# A helical minibinder on a TetR/AcrR family regulator

The surface covered by the binder is a largely helical face of a bacterial TetR/AcrR family transcriptional regulator, where aliphatic and aromatic side chains lie among polar and charged ones. The 73-residue binder meets it with its second and third helices.

Target: MEDMKMPRREREKLRQRKEMLAAALGLFSEKGYHNVSMQEIAQKAEFAIGTLYKFFKNKEDLYKALMLEQADRFHDKLTKAIKEPDDEIEKLRNYARAKGELFRANVSMIRLYFAETRGASFNVMAGLDSEIRERYSRFLQTLASVFERGIRRKRFKKIADPYYLAIALDSLTNAFLFLWVEAPERHPYPEDPETILDILFKGLVEP

Starting binder: MTAEERYQETYEEARERLEELAGSDDGPFFEYAYEEFLYNFSFVEDDGDDPVEAVRLFIAILEAFLEKAKQKN

Folding the sequences together gives this model.
Amino acid sequence: MEDMKMPRREREKLRQRKEMLAAALGLFSEKGYHNVSMQEIAQKAEFAIGTLYKFFKNKEDLYKALMLEQADRFHDKLTKAIKEPDDEIEKLRNYARAKGELFRANVSMIRLYFAETRGASFNVMAGLDSEIRERYSRFLQTLASVFERGIRRKRFKKIADPYYLAIALDSLTNAFLFLWVEAPERHPYPEDPETILDILFKGLVEP
Amino acid sequence: MTAEERYQETYEEARERLEELAGSDDGPFFEYAYEEFLYNFSFVEDDGDDPVEAVRLFIAILEAFLEKAKQKN
């Protein structure tokens, strides 16, 4: 485990950084990016403001770090879920289940991410958008490798480029989950998100 | 026709085709799925912000996914 090889001082800095980012996530999610100050974040995290500035140059730097940390955490969990089963069909089902679990556990962060990276604040985070795109591209390559391998092993029909299949699947599952998050009364959360995947996979899976 | 007009025409065509294929009239689902696809598509193509091609590719993939489900019955 990497922590066992890290000096105690560095482990403490990582813990403090996580605490600062967690406090910031709570405030940004409640009030929106523009209505939160570095002083508020320091107070909520219970650090002197000078200590906060040792970790982050300004609010924008802190927000970028937060978004990148959350993106890495999400993609790591989805990648782990994809890699755990051996069968290509089960990899995609485990991906969909894990994504649903992540959405349910992180509704506030999901809403913040889409409001600030895909909504009206898009241009304010241009540099962040590039780094998020790089991480997401790597994740999509992982998902595409499942389709590529399934096609090569004749588990899946080659109905489109594996990378476009991954984009389509990721986009459809996101839309379903966002619809539930936005309008739960009209679009109740399904107990088994894999139900949609079963319908979609009938056109893909070799008999 | 202008780029904006071409985009709007293709968008409406995709909406109609999704409704035909899925038997769904839930416009918010299509809007979310399309916007997600367009956003994610831009990660693959550095200059791939051609919304007409993105819409057409999305429709083609949806048709392939859904055709088997209809043949089940």

All structures and binding changes here come from a prediction model, not from measurement. Each mutant carries substitutions in the binder and is compared with the template, the best design so far.

## 1. F29T and Y39E

With F29T and Y39E in helix 2, the modelled interface deteriorates. The starting F29 rests against target L172, A175, F176 and L179, while Y39 only grazes target D129. The mutant cannot be placed reliably, so its contacts are unknown, but threonine is plausibly too small and polar for that hydrophobic patch.

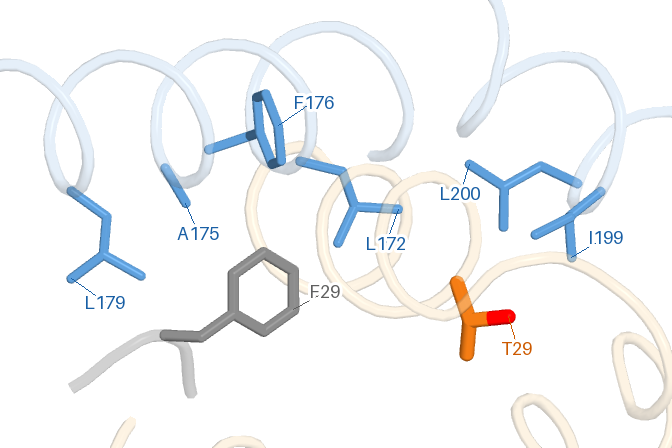
F29T, laid onto the earlier pose near target L172, A175, F176 and L179, with the old side chain gray, the new one orange and target residues blue. Only one of the repeated predictions is pictured each time, with dashes for its possible hydrogen bonds; the discussion ignores those that don't recur across predictions.

## 2. Y32R, Y39F and A64P

The combination of Y32R, Y39F and A64P is predicted to boost binding and becomes the template. R32 replaces a hydrogen bond to target E182 with a salt bridge and adds packing on target F178. F39 settles against target T117 and R118, whereas P64, in helix 3, merely brushes the target. Both helix 2 changes offer plausible gains.

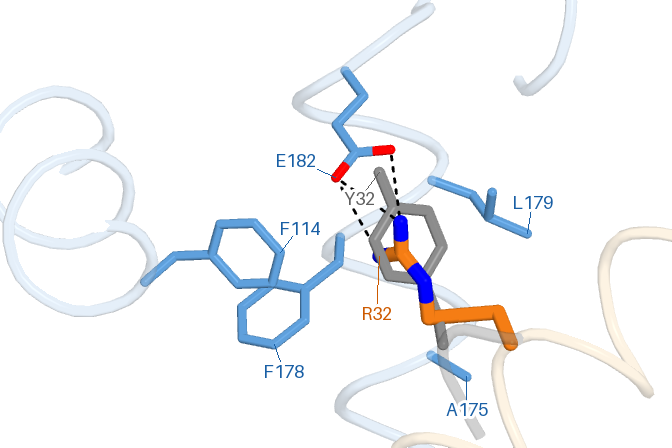
Y32R beside target A175, F178, L179 and E182.

## 3. F29W and F43D

Introducing F29W and F43D makes the modelled interaction weaker. The larger W29 keeps most of its neighbours but loses target A175. D43 forms a salt bridge with target R133 while giving up the ring's packing on target I132, R133 and Y136. An exposed ion pair may be poor compensation for that cover.

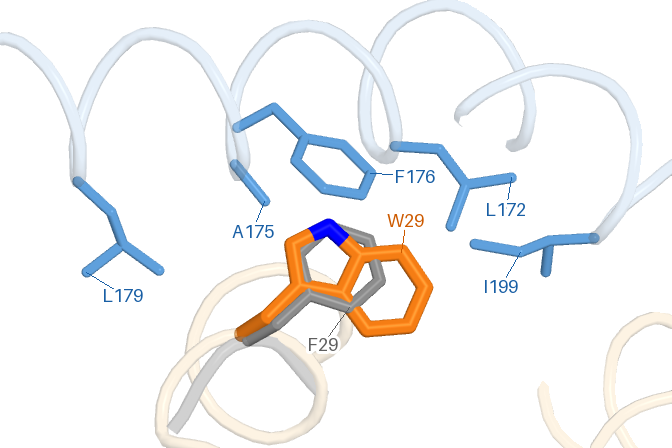
F29W among target L172, A175, F176, L179 and I199.

## 4. P28E and E45F

The mutant with P28E and E45F is superior by the score, and both substitutions are kept. Where proline scarcely reached the target, E28 makes a salt bridge with target R186 and a hydrogen bond to H187. Binder D25 also pairs with R186, suggesting that this loop welcomes acidic partners. F45 has no consistent contact in this model.

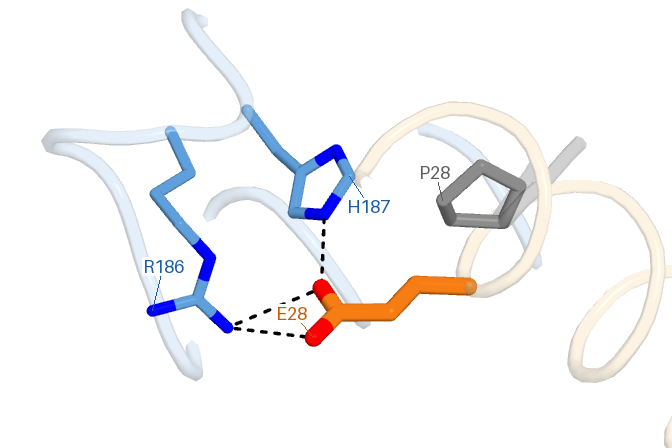
P28E beside target R186 and H187.

## 5. D49R and A60M

D49R with A60M is expected to give a weaker binder. In the loop before helix 3, R49 retains the aspartate's hydrogen bond to target Y164 but not its packing. M60 reaches target A160. Elsewhere, binder D25 loses its salt bridge, though the mixed gains and losses identify no clear cause.

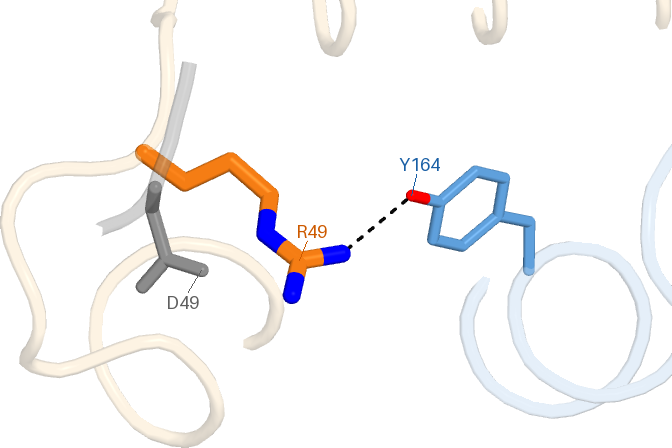
D49R near target Y164, with the old binder laid onto the new pose.

## 6. E36L, E53K and F65Y

Together, E36L, E53K and F65Y are predicted to diminish binding. Leucine still packs at position 36 but cannot reproduce the glutamate's salt bridge to target R118 or hydrogen bond to N174, a likely cost. In helix 3, K53 largely withdraws from target Y164, and Y65 loses touch with target K202.

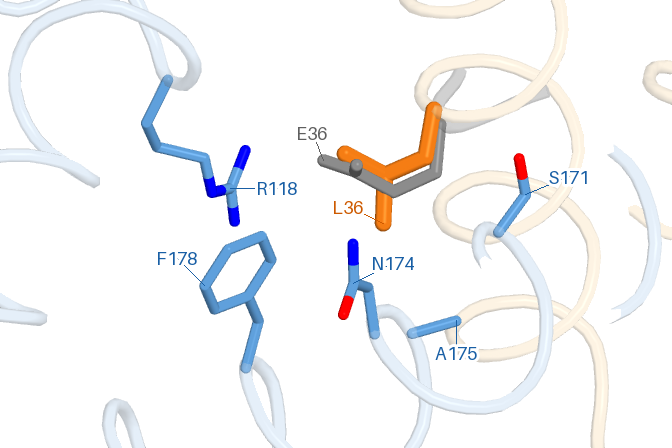
E36L among target R118, S171, N174, A175 and F178.

## 7. R32Y and D49E

With R32Y and D49E, the modelled interface deteriorates sharply. The pose shifts, and the restored tyrosine lacks the arginine's salt bridge to target E182 and its packing on F114 and A175. E49 still hydrogen-bonds to target Y164 but no longer packs there. This fits a preference for arginine at 32, although the loop change may share responsibility.

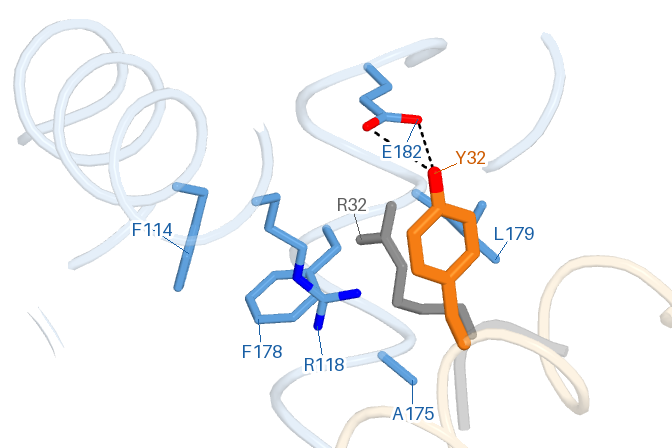
R32Y near target F114, A175, F178, L179 and E182.

## 8. V44L and A54L

V44L and A54L make the modelled interaction stronger, giving a new template. L44, at the end of helix 2, keeps target Y136, S137 and L140 and exchanges Y163 for I167. L54, in helix 3, adds the same I167 to its contact with target Y164. The larger side chains probably fill this hydrophobic region more completely.

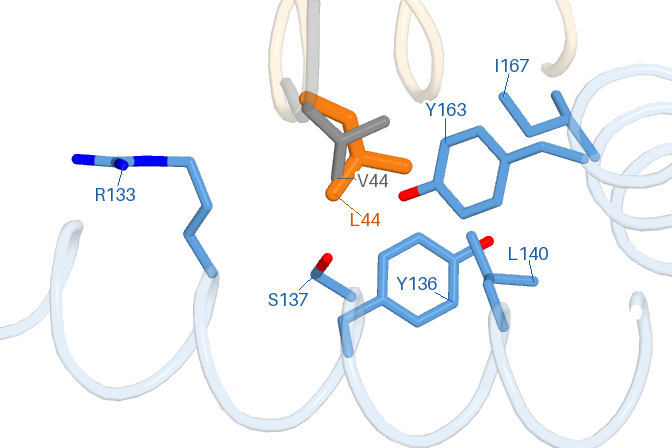
V44L among target Y136, S137, L140, Y163 and I167.

## 9. A33L, N40A and A60H

The mutant carrying A33L, N40A and A60H is expected to be a stronger binder and takes over as template. L33 packs against target S171, L172 and A175, which alanine hardly reached. A40 surrenders hydrogen bonds to target Y136 and S171, and H60 makes only glancing contact. Better filling at 33 may outweigh the lost bonds.

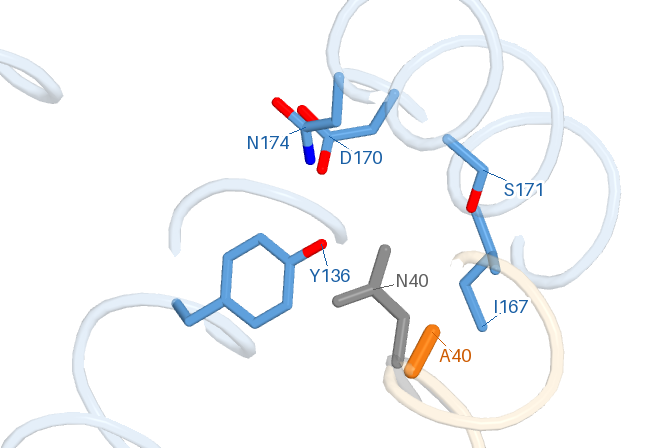
N40A near target Y136, I167 and S171.

## 10. L18I and E53Q

The pair L18I and E53Q is inferior by the score. Position 18, in helix 1, has no lasting target contact with either side chain. Q53 keeps target Y164 and adds packing on A160 and a hydrogen bond to the D161 backbone. These contacts do not explain the decline.

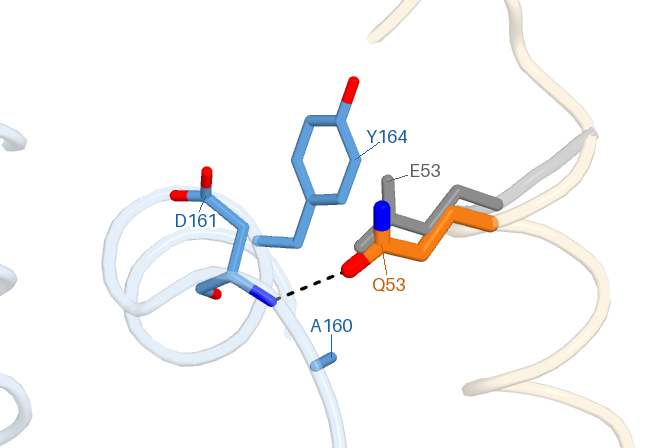
E53Q beside target A160, D161 and Y164.

## 11. D26A, F43L and E53Q

D26A, F43L and E53Q leave predicted binding essentially unchanged, so the template stands. Position 26 stays clear of the target, and Q53 packs on target Y164 as glutamate does. L43 retains target I132 and Y136 but loses D129 and R133, so a smaller hydrophobic group appears adequate.

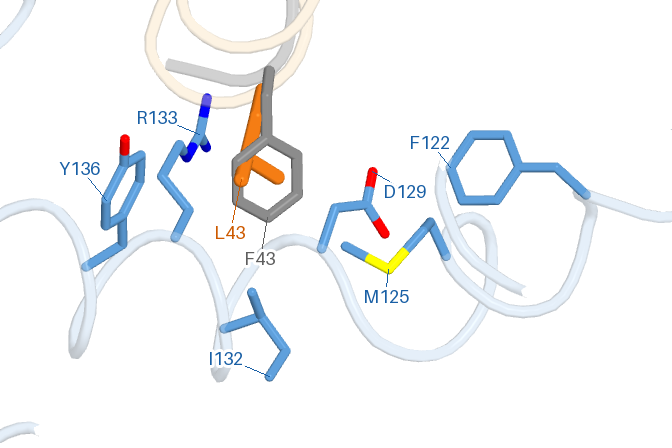
F43L near target D129, I132, R133 and Y136.

## 12. F30V and L57A

F30V with L57A is predicted to diminish binding greatly. The template's F30 only skims target I199, but its L57, in helix 3, nestles among target I159, A160, Y164 and L165. Neither smaller replacement holds a contact, and binder F29, I61 and P64 each lose one. Removing L57 is the likelier cause, though F30 may support the fold.

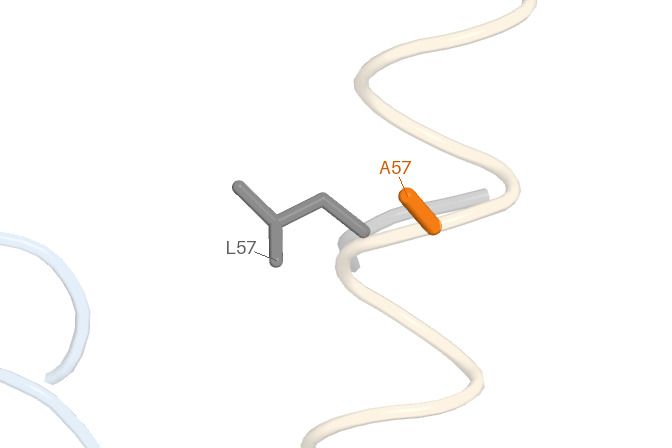
L57A, with the old binder laid onto the new pose and no target residue close enough to be drawn.

## 13. F29K and F43M

With F29K and F43M, the modelled interaction gets weaker. K29 keeps target F176 and L179 but loses L172, A175 and I199, and brings a charge to a nonpolar patch. M43 lets go of target D129 and Y136. Every replacement for F29 accompanies a decline, although none is tested alone.

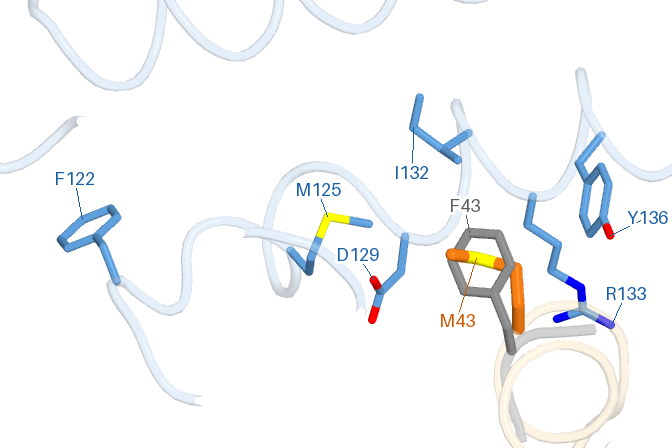
F43M near target D129, I132, R133 and Y136.

## 14. L33F, E36H and F65L

The mutant combining L33F, E36H and F65L is far inferior by the score. F33 trades target A175 for A168, and L65 falls short of target I199. H36 preserves the packing but, like leucine earlier, loses the salt bridge to target R118, again suggesting that a carboxylate matters here.

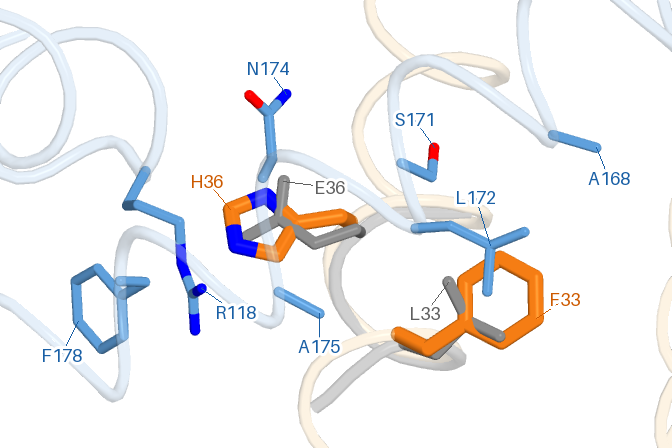
E36H and L33F near target R118, A168, S171, L172, N174 and A175.

## 15. Q8E, D25E and F43L

Under Q8E, D25E and F43L, the modelled interface holds about level, and the template is retained. Positions 8 and 25 make no persistent target contact before or after. L43 now lies on target R133 and Y136, so both level mutants with this leucine preserve the Y136 contact.

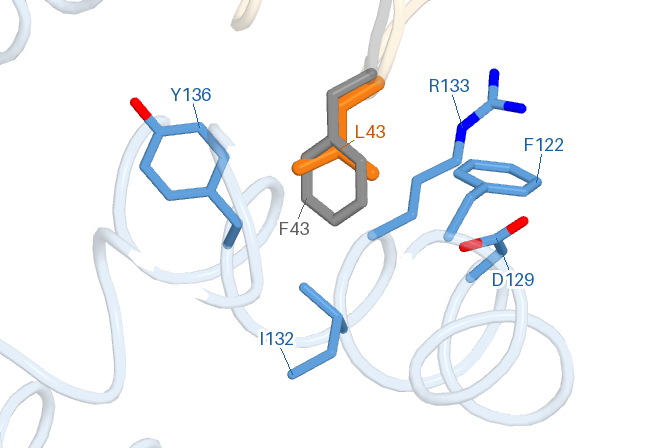
F43L beside target D129, I132, R133 and Y136.

## What the target asks of a binder

The best design is mutant 9, which accumulates the substitutions of mutants 2, 4, 8 and 9. Its interface is confidently modelled, and it is expected to bind much more strongly than the starting design.

Final binder: MTAEERYQETYEEARERLEELAGSDDGEFFERLYEEFLFAFSFLFDDGDDPVELVRLFIHILEPFLEKAKQKN

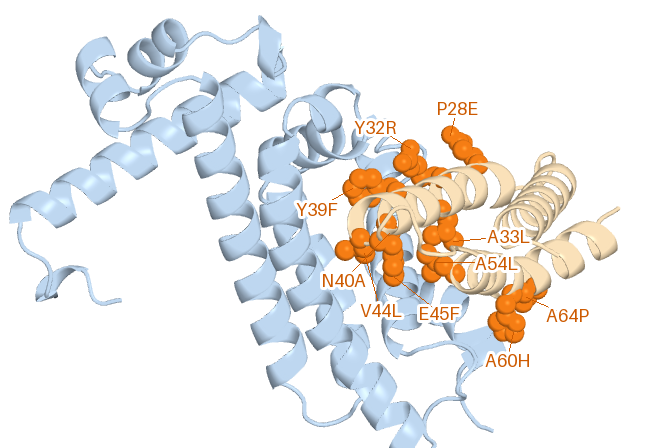
The final complex, with the target pale blue, the binder pale orange and side chains that differ from the start as orange spheres.

The predictions favor two hydrophobic clusters, with the caution that substitutions were always tested in groups. Binder F29 and L33 cover the region around target L172 and A175, while L44, F45, L54 and L57 gather around target Y164 and I167. Alongside them, binder F39 rests on target T117 and R118, I61 and F65 on target I199, and phenylalanine or leucine at 43 on target Y136.

Among charged residues, the models favor glutamate at binder 36 for target R118 and at 28 for target R186 and H187. Arginine is preferred at 32, although in the final model it packs on target A175, F178 and L179 and lies near the like-charged R118, without its earlier bridge to E182.

The changes to avoid, by these predictions, are replacing F29, shrinking L57, removing the acid at 36, restoring tyrosine at 32 and exchanging the hydrophobic group at 43 for a charge.